Researcher: The binder covers a mostly helical patch and an adjoining loop on SdhE, an FAD assembly factor from Gammaproteobacteria.

The target is: MKDPANHDFFEHPEKLRWACRRGMLELDVLLGNFLSEAYPELAREDKKRFVALLNCSDPELFAWLMGSATPEDSDLARITEIIHSHALSRF

The starting 64-residue minibinder is: PSKEEAKRKLRRKLRKLMLENPNHEISGSIMAEIWDEFSDKLGLSYEEMMEILDEVRAEVRAEQ

Computed backbone of the complex, before any changes:
């Protein structure tokens, strides 16, 4: 009955919303919009990548998502590109 | 514990964790544990938890 919490994190929308609040206005808007608009349609592996991205530091997230830096890790690079493409498609 | 006591405990825990880390960050895994303790177990709503988080962040940042 009780599964490990890390296994179910991808399926807890309010818990994910909690994890997306970084305290930086632009980043919070970007992550919040992605979580509500694109995340539900992600493949399971991309959902896991998003959760892993949320474990990174706020300066890293800002540099990758708001600036021009690219993660060295290929899984993080993939999910940051997906988030960036979603942000562009909203306009 | 009462809802007010749960809120005071959450405030103290968030403040302690932020002050223990450079940049006043809390890791995602620890944030998930906080959610499980204060939302799932103690019954605080998302809005209640977010209000406290925002307040503690503002307090800690103002003290720098």
């Amino acid at each position: 009955m009780k599964d490990p919490a890390n296994h179910d994190f991808f399926e807890h929308p309010e818990k994910l919303r909690w994890a997306c609040r970084r305290g930086m206005l632009e980043l919070d808007v970007l992550l919040g919009n992605f979580l509500s608009e694109a995340y539900p349609e992600l493949a399971r592996e991309d959902k896991k990548r998003f959760v892993a991205l949320l474990n990174c530091s706020d300066p890293e997230l800002f540099a990758w998502l708001m600036g021009s830096a690219t993660p060295e890790d290929s899984d993080l690079a993939r999910i940051t590109e997906i988030i960036h493409s979603h942000a562009l498609s909203r306009f | 514990p009462s809802k007010e006591e749960a809120k005071r405990k959450l405030r103290r825990k968030l403040r302690k964790l932020m002050l223990e880390n450079p940049n006043h960050e809390i890791s995602g895994s620890i944030m998930a544990e906080i959610w499980d303790e204060f939302s799932d177990k103690l019954g605080l709503s998302y809005e209640e938890m977010m209000e406290i988080l925002d307040e503690v962040r503002a307090e800690v940042r103002a003290e720098q």

Modeller: All structures and outcomes here are computed predictions, with nothing measured.

Researcher: In binder helix 2, Gly28 grazes target Leu54 and Asn55, while Trp35 rests against target Glu14, Lys15 and Trp18. What happens with lysine in place of Gly28 and glutamate in place of Trp35?

Modeller: Predicted binding weakens, and no reliable pose emerges. Losing aromatic packing may matter, but either mutation could be responsible.

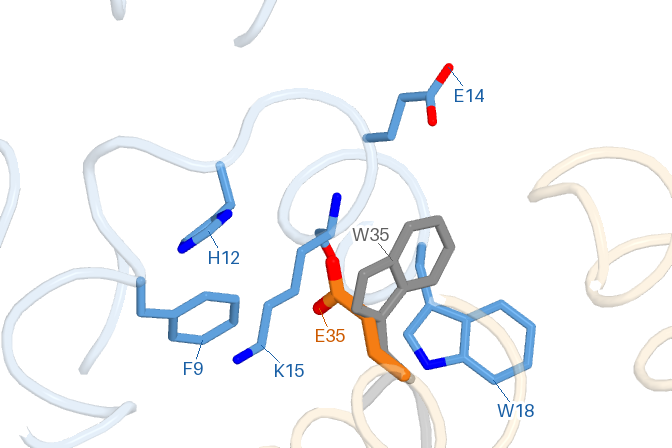
Glutamate (orange) in place of Trp35 (gray), overlaid on the earlier pose near target Glu14, Lys15 and Trp18 (blue). Only one of the repeated predictions is pictured each time, with dashes for its possible hydrogen bonds; a bond that most other predictions lack is treated as absent in the text.

Researcher: Binder Ala32 touches target Phe9. Could glutamate in place of Ala32, with tyrosine in place of Trp35, tighten the hold?

Modeller: No, the modelled hold loosens. Glu32 forms a salt bridge with target Lys15, and tyrosine keeps tryptophan's partners, though perhaps covering them less fully.

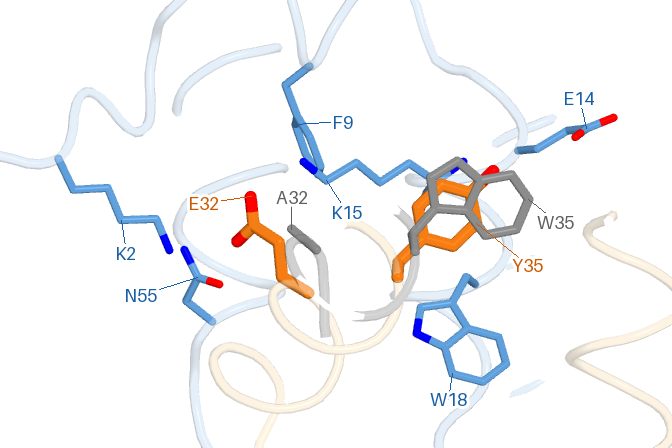
Tyrosine in place of Trp35 and glutamate in place of Ala32, near target Phe9, Lys15 and Trp18.

Researcher: Binder loop residue Glu25 touches target Ser57 and hydrogen-bonds to target Asp58's backbone. How does lysine in place of Glu25 affect affinity?

Modeller: Negatively, in the prediction. Lysine touches target Met24 instead. The lost contacts apparently outweigh relieving repulsion with Asp58.

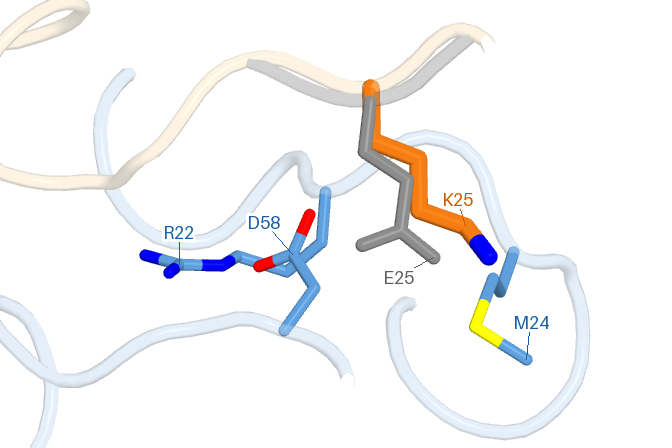
Lysine in place of Glu25 near target Met24 and Asp58, with the old binder overlaid on the new pose.

Researcher: Does glutamine in place of Trp35, alone, sacrifice binding strength?

Modeller: Yes, predicted strength falls, and the pose becomes uncertain. That position probably needs a broad ring.

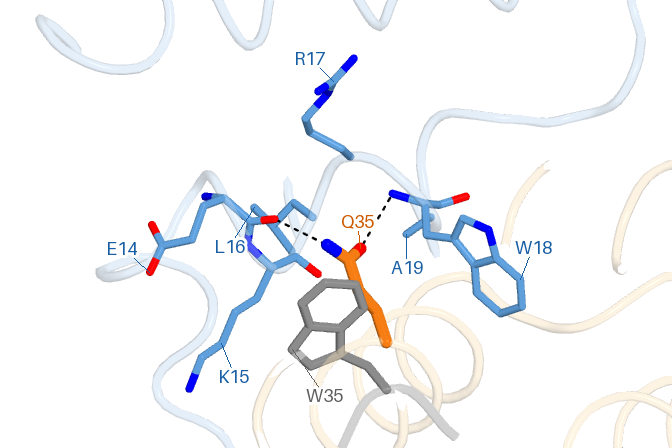
Glutamine in place of Trp35, near target Glu14, Lys15 and Trp18.

Researcher: Met50, in binder helix 3, touches target Trp18 and Arg21. With glutamate in place of Met50, is the binder less sticky?

Modeller: No, it is predicted to be stickier, and becomes the incumbent, the design subsequent variants build on. Glu50 forms a salt bridge with Arg21, the likely gain.

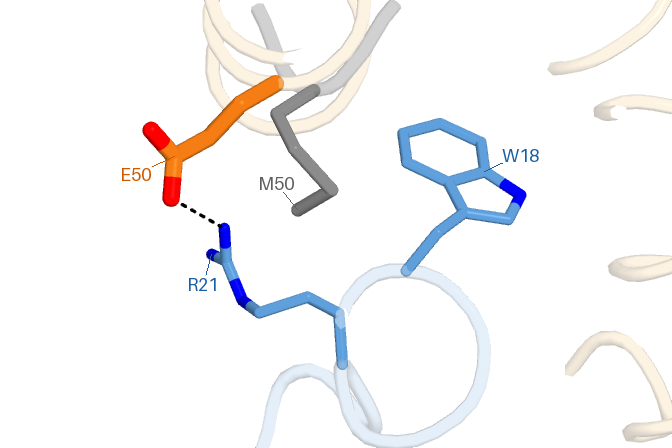
Glutamate in place of Met50, near target Trp18 and Arg21.

Researcher: Binder Met49 lies against target Trp18. Does leucine in place of Met49 outperform the incumbent?

Modeller: No, it is predicted to underperform. Leucine still touches Trp18, but binder Arg57 loses its hydrogen bond to target Arg21's backbone, perhaps through shifted packing.

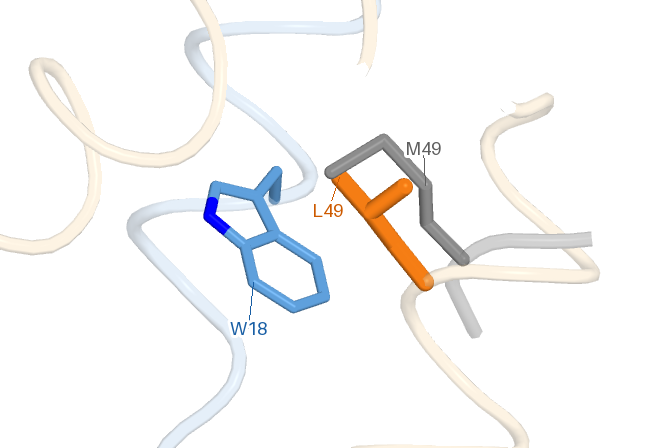
Leucine in place of Met49, beside target Trp18.

Researcher: Binder Asp36 and Glu50 form salt bridges with target Lys15 and Arg21, respectively. What happens with asparagine in place of Asp36 and lysine in place of Glu50?

Modeller: Computed binding weakens. Asn36 hydrogen-bonds to Lys15, while Lys50 puts positive charge beside Arg21. Either lost bridge could explain it.

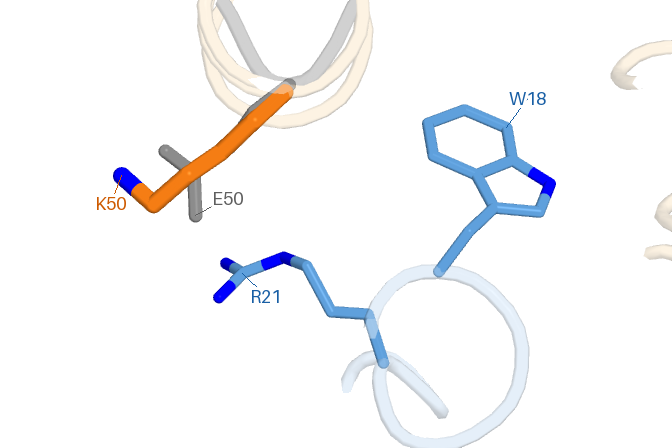
Lysine in place of Glu50, near target Trp18 and Arg21.

Researcher: Arg8, in binder helix 1, has no lasting target contact. Could glutamate in place of Arg8 tighten the hold?

Modeller: No, the expected hold stays similar, probably because glutamate also finds no partner. Arg8 stays.

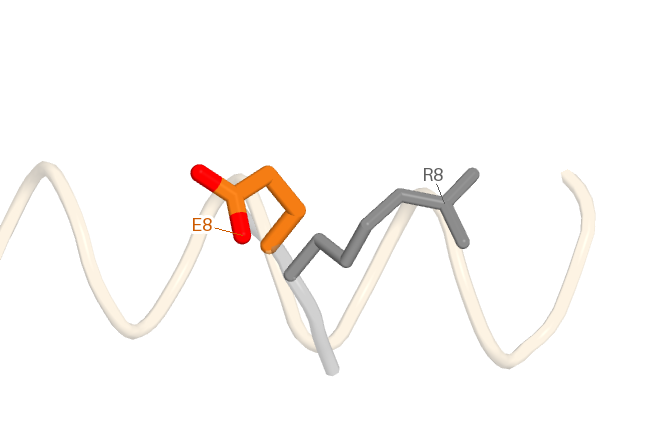
Glutamate in place of Arg8, with no target residue nearby.

Researcher: Binder Met31 touches target Trp18 and makes a backbone hydrogen bond with it. What is the effect of valine in place of Met31, plus threonine in place of Asp36, target Lys15's partner?

Modeller: Strongly negative for predicted affinity, with no dependable pose. Shorter reach and lost charge may both contribute.

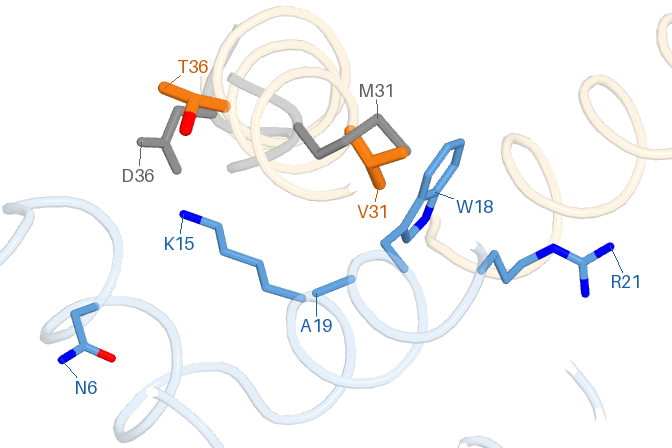
Valine in place of Met31 and threonine in place of Asp36, near target Lys15 and Trp18.

Researcher: Glu33, in binder helix 2, lacks a steady target partner. Does arginine in place of Glu33 sacrifice strength?

Modeller: No, modelled strength is preserved. Arginine is likewise unengaged, suggesting charge matters little here. The incumbent stands.

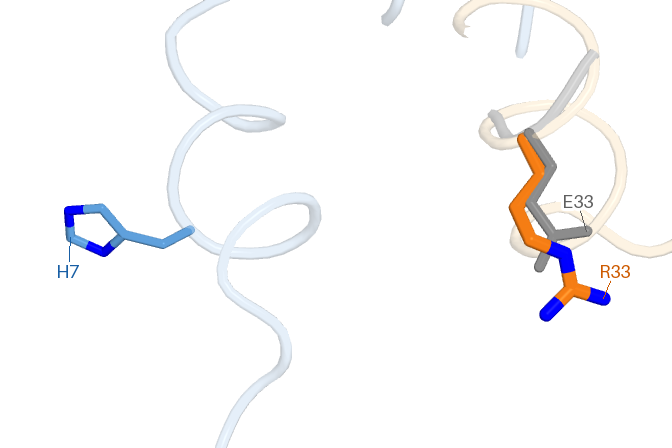
Arginine in place of Glu33, near target His7.

Researcher: With phenylalanine in place of Asp36, which pairs with target Lys15, is the binder less sticky?

Modeller: Yes, far less in the prediction. Phenylalanine finds no stable contact, and binder Ser29 loses its backbone hydrogen bond to target Asn55. The salt bridge appears important.

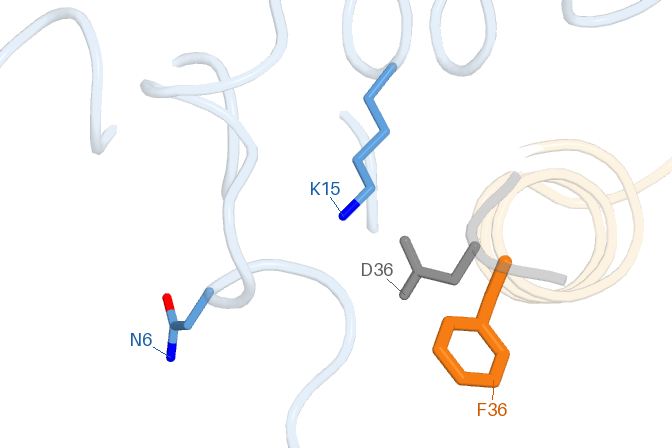
Phenylalanine in place of Asp36, near target Asn6 and Lys15.

Researcher: Does valine in place of Met49, against target Trp18, outperform the incumbent?

Modeller: No, predicted binding is far weaker and the pose unresolved. Valine may be too short, and its branching suits helices poorly.

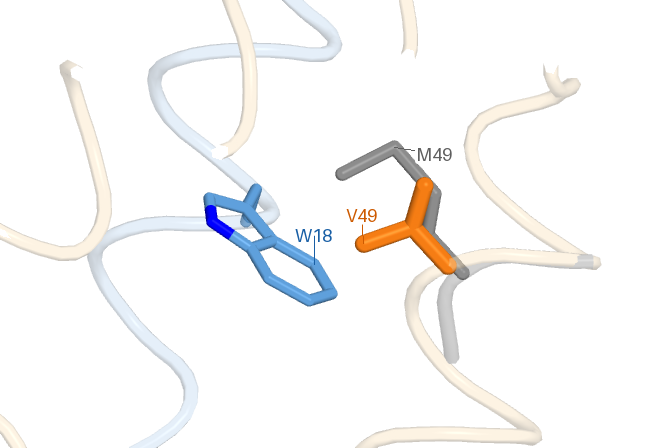
Valine in place of Met49, overlaid on the earlier pose beside target Trp18.

Researcher: Binder loop residue His24 has no steady contact, while Leu53 in helix 3 touches target Trp18 and Arg21. What happens with methionine in place of His24 and phenylalanine in place of Leu53?

Modeller: Predicted binding improves, and both mutations carry forward. Phe53 keeps those partners and adds target Arg22, which also gains a backbone hydrogen bond from binder Ile26. The new methionine stays unengaged, so the larger ring seems the likelier cause, though neither mutation is isolated.

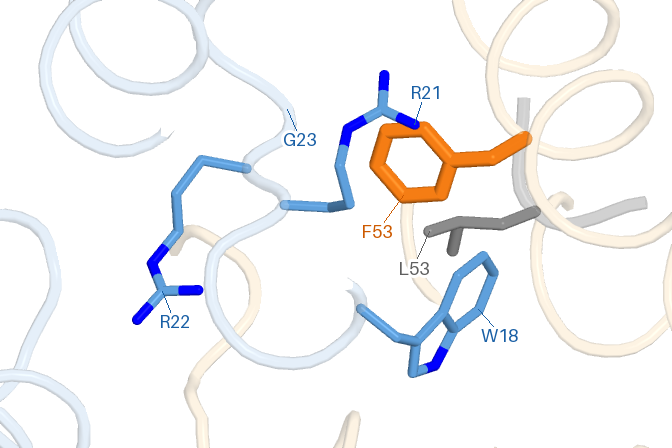
Phenylalanine in place of Leu53, near target Trp18, Arg21 and Arg22.

Researcher: Binder loop residue Asn23 brushes target Pro59, and binder Met31 now touches target Trp18 and Ala19. Could tyrosine in place of each tighten the hold?

Modeller: No, the modelled hold is much looser. Tyr23 only skims target Asp58 and Pro59. Tyr31 keeps Trp18 but loses Ala19, and binder Ile26's hydrogen bond disappears. Crowding at position 31 is plausible but unproven.

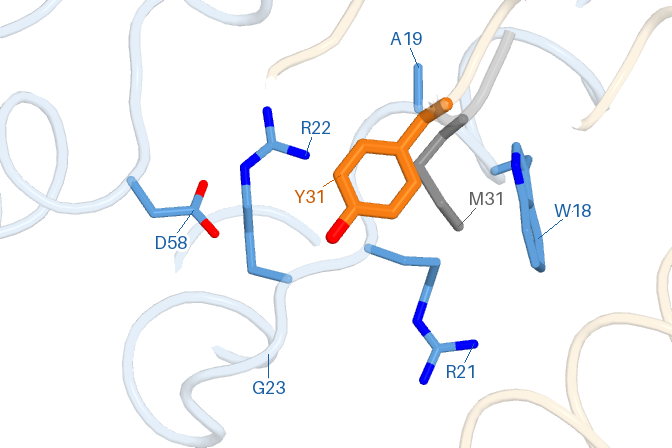
Tyrosine in place of Met31, near target Trp18, Ala19 and Arg22.

Researcher: Tyr46, in binder helix 3, leans on target Arg17 and Trp18. Is the effect of leucine in place of Tyr46 positive, negative or null?

Modeller: Positive for predicted affinity, making this the incumbent. Leucine keeps both partners and adds target Glu14, while binder Glu50 reaches Trp18. The smaller side chain may settle better, although some contacts elsewhere vanish.

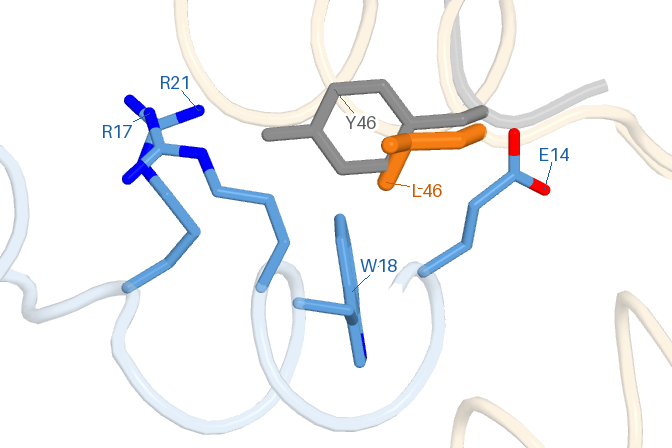
Leucine in place of Tyr46, near target Glu14, Arg17 and Trp18.

Researcher: Binder Glu25 now touches target Asp58 and Pro59, and binder Met49 still meets target Trp18. Does serine in place of Glu25, with leucine in place of Met49, sacrifice strength?

Modeller: No, computed strength is preserved, though neither mutation is kept. Serine retains Asp58 and leucine retains Trp18. Leucine's earlier cost may be offset or depend on its neighbours.

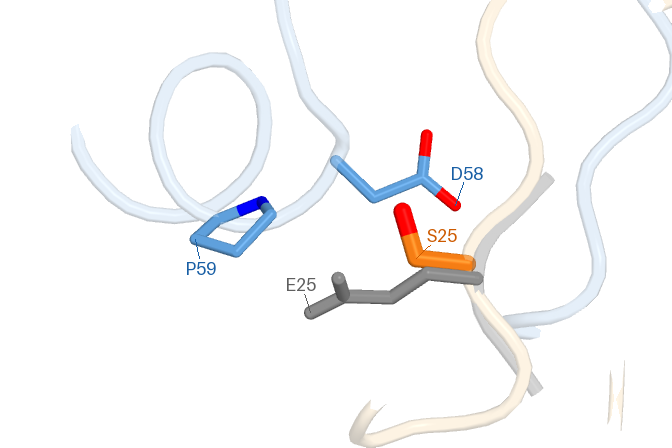
Serine in place of Glu25, near target Asp58 and Pro59.

Researcher: Binder Asn23 now touches target Met24. With glycine in place of Asn23 and leucine in place of Met49, is the binder less sticky?

Modeller: No, it is predicted to be about equally sticky, so the incumbent stays. Glycine grazes target Asp58 and Pro59, and leucine keeps target Trp18. Gains and losses elsewhere may cancel.

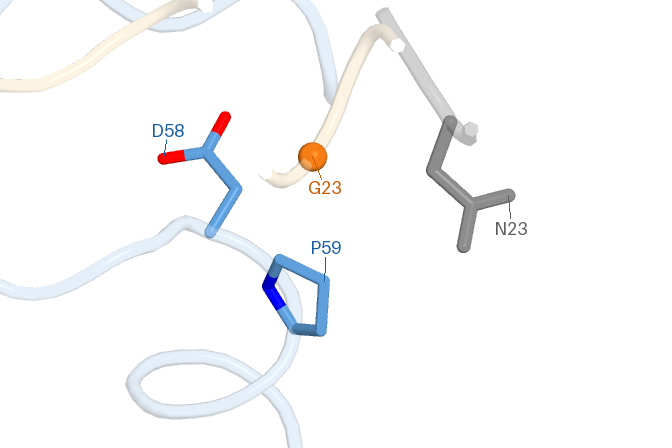
Glycine in place of Asn23 near target Asp58 and Pro59, with the old binder overlaid on the new pose.

Researcher: Which design is best overall?

Modeller: The one with methionine in place of His24, leucine in place of Tyr46, glutamate in place of Met50 and phenylalanine in place of Leu53. It is predicted to bind far better than the start, with a confidently modelled interface.

Its sequence is: PSKEEAKRKLRRKLRKLMLENPNMEISGSIMAEIWDEFSDKLGLSLEEMEEIFDEVRAEVRAEQ

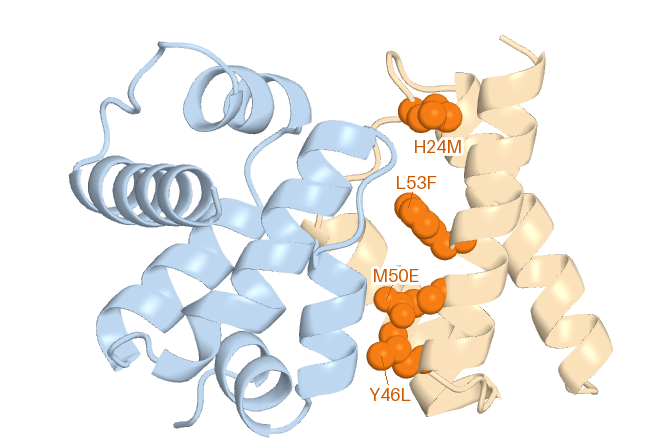
The final complex, with the target pale blue, the binder pale orange and changed side chains as orange spheres.

Researcher: What does this target want from a binder?

Modeller: The predictions favor surrounding target Trp18 with hydrophobic side chains: aromatic Trp35 and Phe53, flexible Met31 and Met49, and compact Leu46. Around them, they favor acids facing the target's positive residues, with binder Asp36 meeting Lys15, Glu50 meeting Arg17 and Arg21, and Asp54 meeting Arg21.

They disfavor glutamine at binder position 35, valine at 49, phenylalanine at 36 and lysine at 25. Replacing Met31 or making position 50 positive also looks risky, though that evidence comes only from paired mutations.